Q: How can a helical minibinder hold on to an exposed patch of β-sheet, where it must cover greasy side chains without leaving the nearby polar groups unpartnered? The target is the usher protein of Haemophilus influenzae.

Target sequence: MIDFETKRNRLVLFNLTRTNGELLPMASEAYDEQGQFVGYVVQNGVLFAGGLQQPKGTIKVSWGNGEQNQCHFDYSVNLDNATQMQQYEKVCQ

Starting binder, 65 residues: SYEDYLKSIKLIVGVAEEAANSMSPKDKKEVMRLVRKAAKEAIKNGTSILGFLMRIQEIIDKVLN

Folding the sequences together gives this model.
């Protein structure tokens, strides 16, 4: 029981850029495929994500209303027994 | 900038709190106590954002075993 919750609650960093190379706005909100909030974009375009329920999926990032103020990316992460916080590079489209 | 650093610390604490919502009320209370303490120490000591994030992971692992 605890092992599964610990694995699912591992924290992950996504270094995000948009297709035009721009950084996402700080405080952009990230949501999983079920609509659950999973993190914020912090300084330098880094998404700090916690509470991922699945090792694979799609994350939507939003900084306002409308299609122009969102993007998404697919991820596949290793949530098992990492001694360091895992970081991934992603383009958010 | 220092303003972006402080905002980032606050946002990170918010993510930790959301992640802690899946925990028992007792565990969430303890995690958030330690997280808020670590945030004050990070600001005081000028700990990097990455260093603070690593500290958050350590706190969660410690409380949940």
């Amino acid at each position: 029981m605890i092992d599964f919750e610990t694995k699912r609650n591992r924290l992950v960093l996504f270094n995000l850029t948009r297709t035009n190379g721009e950084l996402l706005p700080m405080a952009s909100e990230a949501y999983d495929e079920q609509g659950q909030f999973v993190g914020y974009v912090v300084q330098n375009g880094v998404l700090f994500a916690g509470g991922l329920q699945q090792p694979k999926g799609t994350i939507k990032v939003s900084w306002g209303n409308g299609e122009q103020n969102q993007c998404h990316f697919d991820y596949s992460v290793n949530l098992d027994n990492a001694t360091q916080m895992q970081q991934y590079e992603k383009v958010c489209q | 900038s220092y303003e972006d650093y402080l905002k980032s610390i606050k946002l990170i604490v918010g993510v930790a709190e959301e992640a802690a919502n899946s925990m028992s009320p007792k565990d969430k209370k303890e995690v958030m106590r330690l997280v808020r303490k670590a945030a004050k120490e990070a600001i005081k000591n000028g700990t990097s954002i990455l260093g603070f994030l690593m500290r958050i992971q350590e706190i969660i692992d410690k409380v949940l075993n």

A: It has to match both shape and chemistry. All structures and outcomes here are computed, not measured. Mutations are always in the binder, and each mutant is compared with the parent, the best design so far.

Q: What does S8M/Q57Y do? S8, in helix 1, hydrogen-bonds to the backbone of target Q43, and Q57, in helix 3, to that of target L11.

A: It ranks about level, so the parent stays. In a shifted pose, M8 meets target M26, V42 and Q43, while Y57 hydrogen-bonds to the backbone of target A82, T83 and Q84. These gains may merely offset the loss of the original bonds.

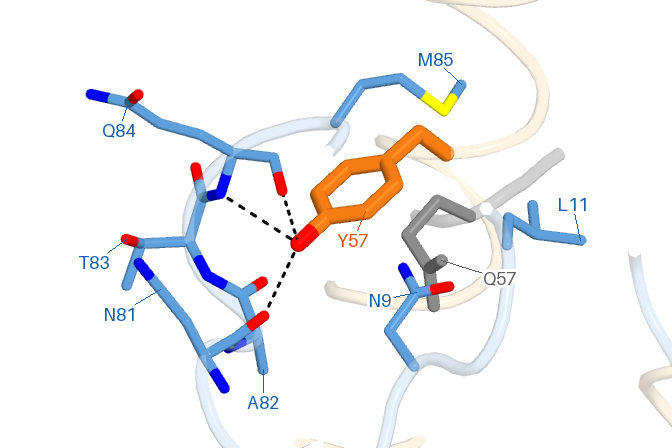
Q57Y near target N9, L11 and N81 to M85, with the old side chain gray, the new one orange and target residues blue. Each close-up shows one of several predicted models, with close polar atoms joined by dashes; the description keeps to bonds found in a majority of the models.

Q: And K7Y/L11F? K7 lies against target M26, and binder L11 against target A27, Y40 and V42.

A: This ranks lower, with no reliable placement on the target. The rings may be too bulky, though neither is tested alone.

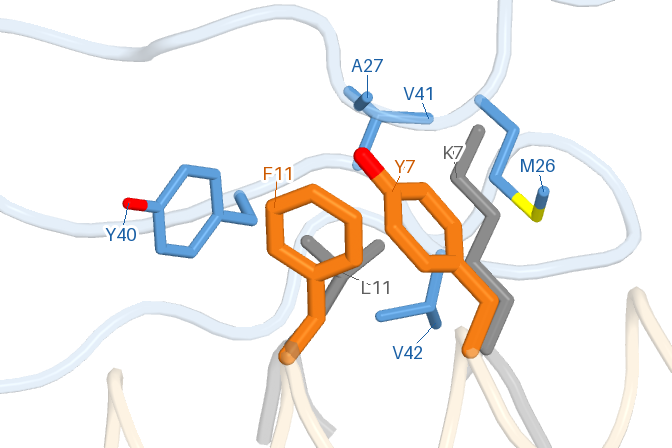
L11F and K7Y beside target M26, A27, Y40 and V42.

Q: L11P/L50D changes the same leucine, plus one that grazes target L13 and Q87. What happens?

A: It falls below the parent, and its pose is uncertain. Proline could disrupt helix 1, and aspartate puts charge at a formerly nonpolar position.

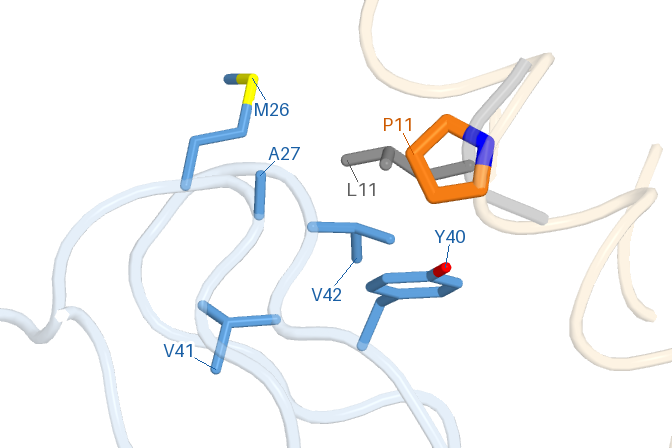
L11P with target A27, Y40 and V42.

Q: What about S8N/I12Y? S8 bonds to target Q43, and I12 rests on target V42 and F48.

A: The ranking drops, and no convincing complex emerges. Tyrosine may crowd that hydrophobic patch, or asparagine may miss serine's bond.

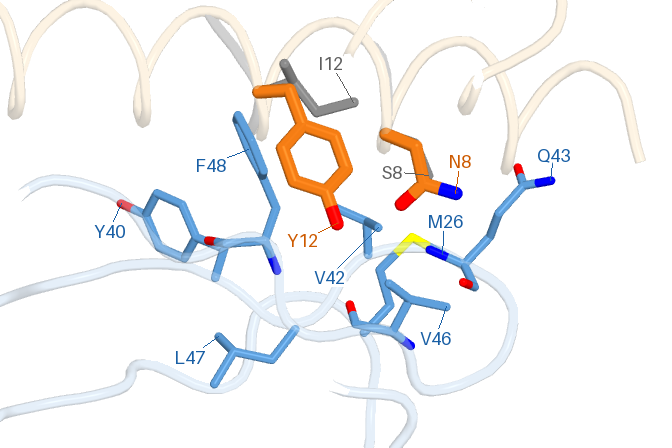
I12Y and S8N, overlaid on the parent's pose, near target V42, Q43 and F48.

Q: How does S8D/L11A fare, altering the bond to target Q43 and the leucine over target Y40?

A: Lower, without a dependable pose. Aspartate normally cannot donate a hydrogen bond as serine does, and alanine covers less surface, so either could contribute.

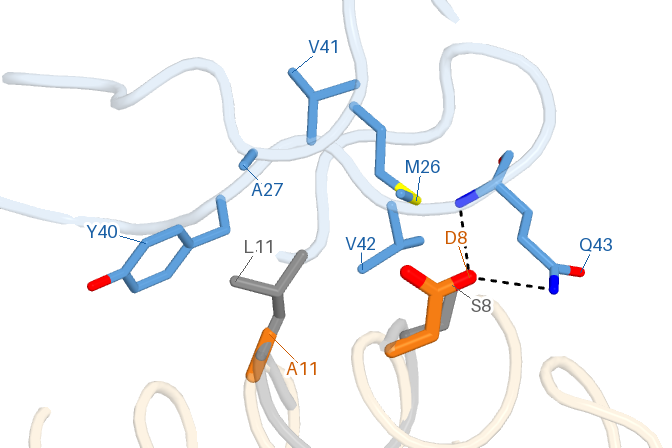
S8D and L11A beside target A27, Y40, V42 and Q43.

Q: D4 touches target M26, and Q57 bonds to the backbone of target L11. What comes of D4V/Q57K?

A: The mutant ranks lower and cannot be placed with confidence. Lysine might be repelled by target R10, while valine is a poor helix former.

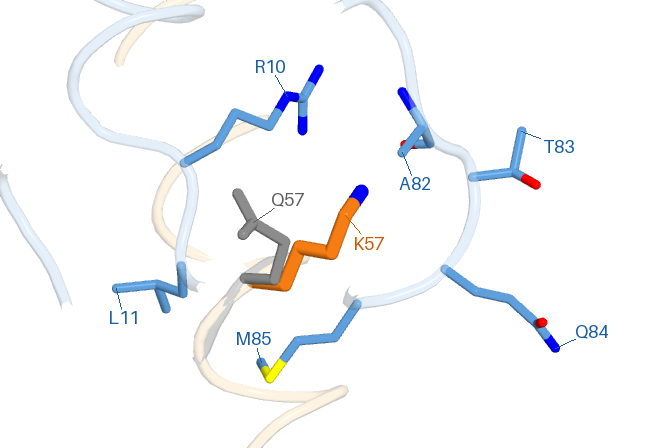
Q57K, overlaid on the parent's pose, near target R10, L11 and M85.

Q: And I12N/S22A? I12 covers target V42 and F48, whereas S22 has no consistent partner.

A: It ranks lower, with the binding mode unresolved. The likelier cause is a polar asparagine facing that greasy pair.

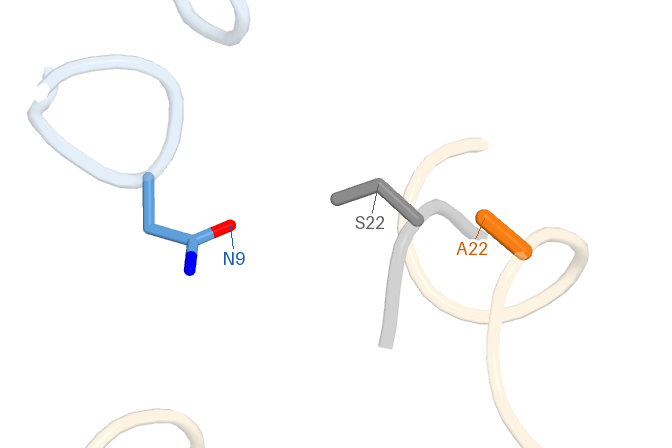
S22A near target N9.

Q: S8D/V15T changes the serine at target Q43 and the valine lying over target G39, Y40 and F48. Where does it rank?

A: Below the parent, with no trustworthy pose. Threonine keeps valine's shape but adds a hydroxyl that may be costly to bury, although S8D could also be responsible.

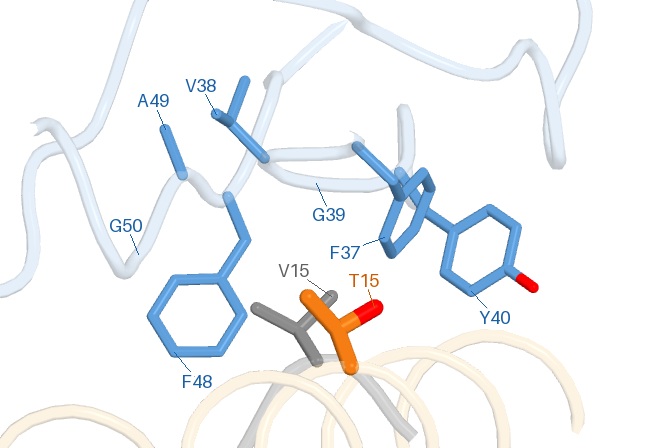
V15T, overlaid on the parent's pose, with target G39, Y40 and F48.

Q: What of S8D/I56V, pairing that serine with an isoleucine that only brushes target L11?

A: This too ranks lower, and its placement is unclear. Since I56V is a mild trim, suspicion leans toward the aspartate.

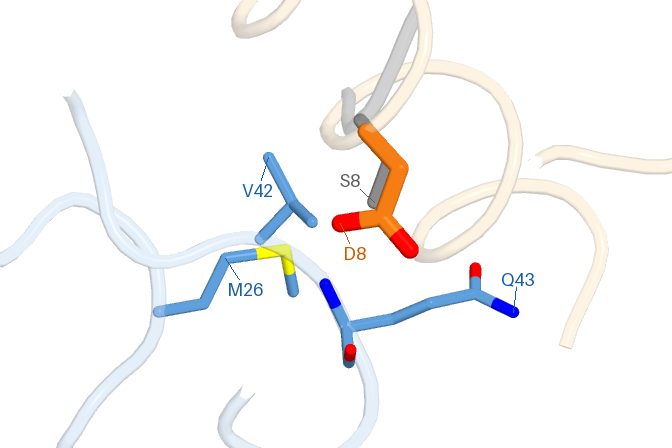
S8D, overlaid on the parent's pose, near target M26, V42 and Q43.

Q: And Y5L/E18P? Y5 skims target Q43, and E18 leans on target F37.

A: The rank is essentially unchanged, and the parent is kept. L5 still skims target Q43 and P18 has no steady contact, while binder S1 and D4 pick up target Q43. The glutamate apparently contributes little, or those gains compensate.

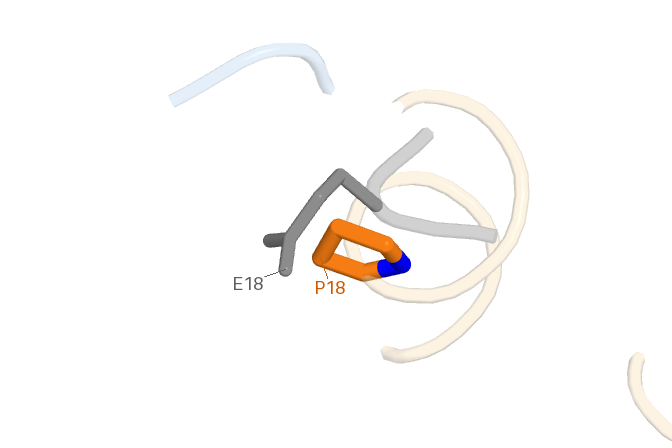
E18P, with the parent overlaid on the mutant's pose.

Q: How about S8P/I12Y, at the serine bonded to target Q43 and the isoleucine on target V42 and F48?

A: It places lower, lacking a credible docked structure. Proline removes the hydroxyl and may bend the helix, and tyrosine may again fit poorly.

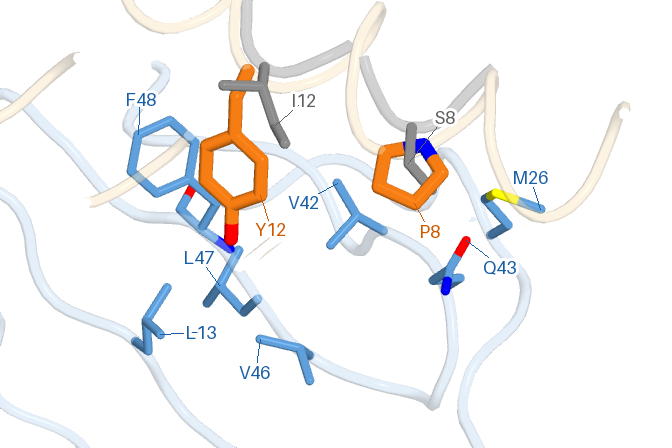
I12Y and S8P, overlaid on the parent's pose, near target V42, Q43 and F48.

Q: S8Q/L11V changes that serine and the leucine spanning target A27, Y40 and V42. What is the result?

A: A lower rank and an uncertain pose. Glutamine may be too long for serine's bond, and valine is shorter and less suited to helices than leucine.

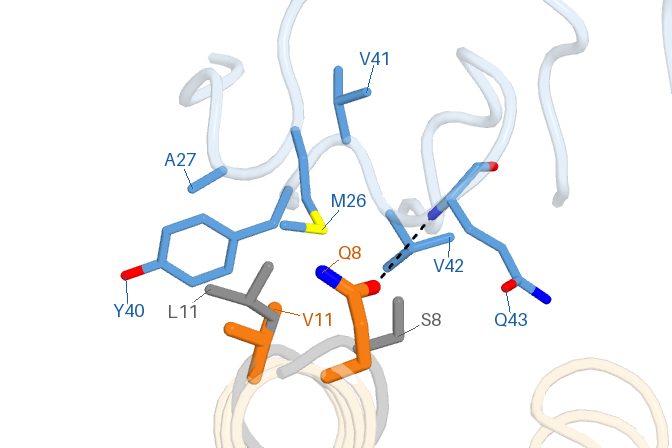
S8Q and L11V beside target A27, Y40, V42 and Q43.

Q: What does L11A/M54L do to that leucine's contacts and to M54's faint touch on target M85?

A: It roughly ties with the parent, which stays. The pose shifts, A11 retains only target Y40, and L54 has no stable contact. The contacts do not explain this tolerance, but leucine is evidently not indispensable at position 11.

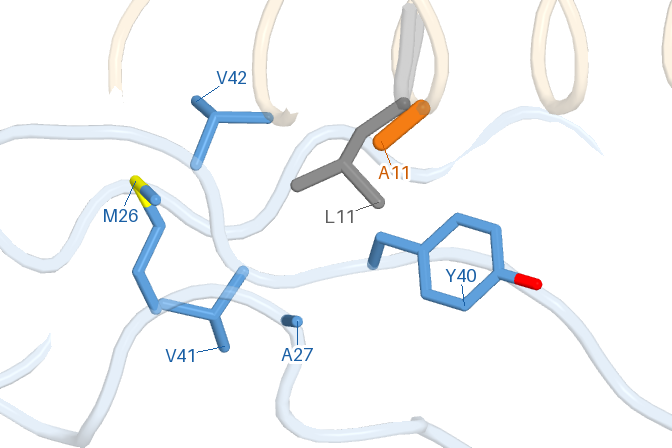
L11A with target A27, Y40 and V42.

Q: And S8D/I12L, again at the residues meeting target Q43, V42 and F48?

A: It ranks lower, with no well-defined complex. Leucine preserves hydrophobicity but changes shape. Every mutant carrying S8D has dropped, which implicates aspartate without isolating it.

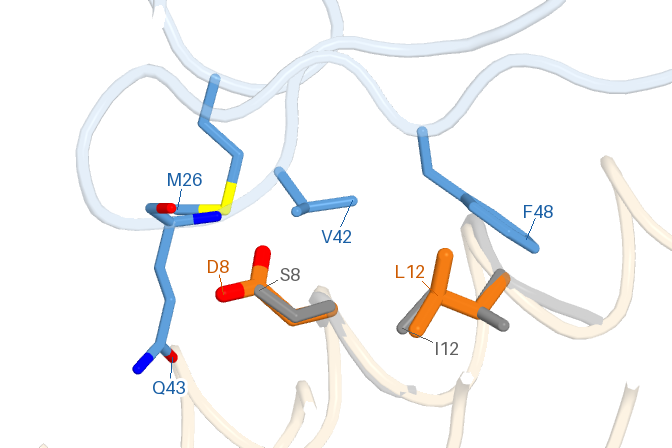
S8D and I12L, overlaid on the parent's pose, near target V42, Q43 and F48.

Q: What about S8L/E18H, where S8 bonds to target Q43 and E18 touches target F37?

A: It ranks far higher and becomes the parent. L8 lies against target M26, V42 and Q43, while H18 touches target Q36 and F37 and hydrogen-bonds to the latter's backbone. The pose shifts, bringing V15, A19 and S22 onto target A49, G50 and R8, respectively, as binder L11 and L53 lose some contacts. Histidine may secure the edge of the sheet with a bond that glutamate cannot donate, but the two mutations arrive together.

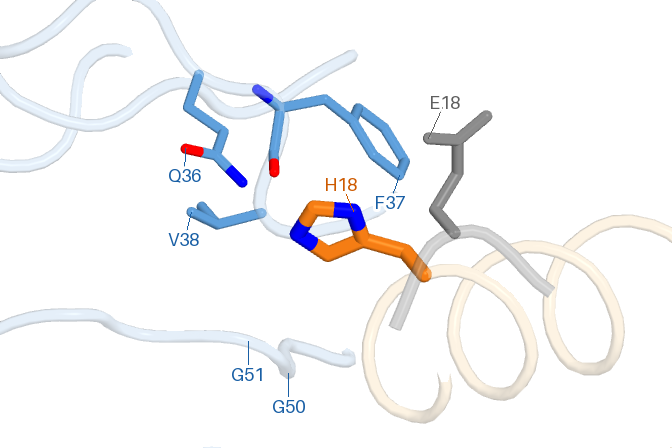
E18H beside target Q36, F37 and G50.

Q: On this parent, how does I12K/Q57Y do? I12 sits on target V42 and F48, and Q57 bonds to target L11.

A: Far lower, with no reliable pose. Q57Y was tolerated alongside S8M, so charge on the hydrophobic patch is the stronger suspect.

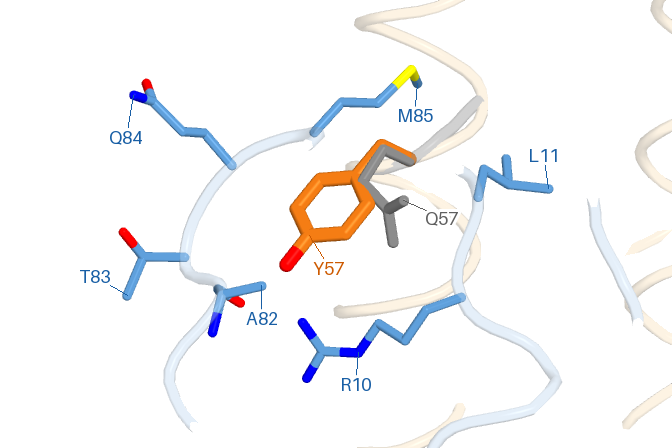
Q57Y, overlaid on the parent's pose, near target R10, L11 and M85.

Q: And A19I/Q57E? A19 touches target N9 and G50, while Q57 has that backbone bond.

A: The rank falls steeply. I19 meets target L11 and G50, and E57 bonds to the backbone of target M85 instead. V15, S22 and M23 lose their respective contacts with target A49, R8 and N9. Isoleucine may wedge the helix away, or the exchanged bond may be a poor trade.

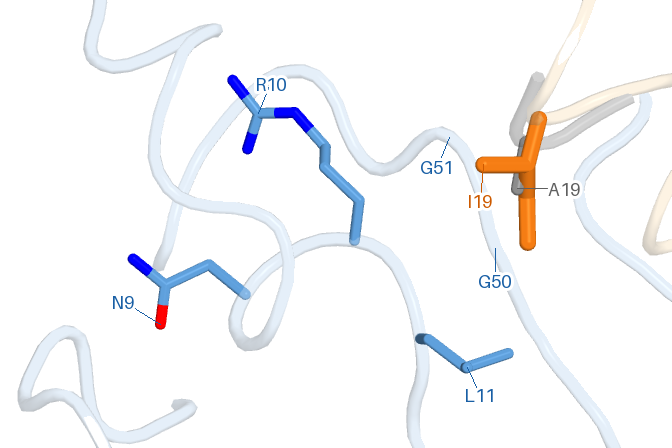
A19I among target N9, L11 and G50.

Q: I49 rests on target Q43, and L53 on target F48. What happens with I49K/L53D?

A: It ranks far below the parent and has no convincing placement. Burying aspartate against an aromatic ring is probably costly, and lysine may add to the penalty.

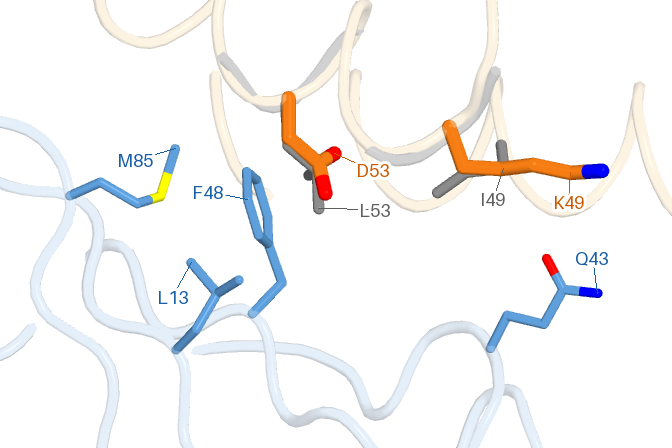
L53D and I49K near target L13, Q43, F48 and M85.

Q: What about L8S/L53A? L8 touches target M26, V42 and Q43, and L53 touches target F48.

A: This ranks higher and is carried forward. S8 regains its bond to the backbone of target Q43, and A53 still reaches target F48. Y5 bonds to target Q43, binder L11 recovers target V42, and S22 exchanges target R8 for a bond to target N9, though H18 loses target Q36. Smaller side chains may let the helices settle better, but their separate effects are unknown.

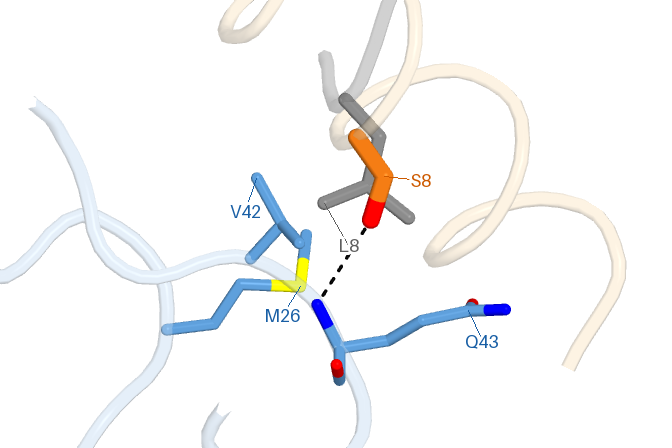
L8S beside target M26, V42 and Q43.

Q: Which design ranks highest overall?

A: That one, which differs from the start only by E18H/L53A. It ranks far higher than the start, with a confidently predicted interface.

Its sequence: SYEDYLKSIKLIVGVAEHAANSMSPKDKKEVMRLVRKAAKEAIKNGTSILGFAMRIQEIIDKVLN

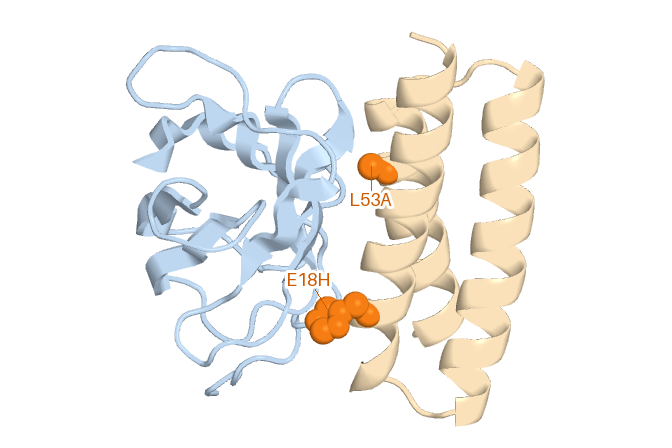
The whole final complex, with the target pale blue, the binder pale orange and the E18H and L53A side chains as orange spheres.

Q: So what does this target want from a binder?

A: The predictions favor a nonpolar stripe on helix 1, with L11, I12 and V15 covering target A27, G39, Y40, V42 and F48. Helix 3 adds I49 and a small A53 against target F48. Around this core, they favor side chains that hydrogen-bond to the target's backbone: S8 to target Q43, H18 to target F37 and Q57 to target L11. D61 adds a salt bridge to target R10.

There is some latitude, since methionine or leucine at position 8, alanine at 11 and tyrosine at 57 each appear in a mutant that holds or improves its rank. The predictions disfavor aspartate at 8, proline at 8 or 11, aromatic rings at 11 or 12, polar or charged residues in the core, and possibly bulk at 19 or charge at 57. Because the mutations come in pairs, these preferences remain inferences.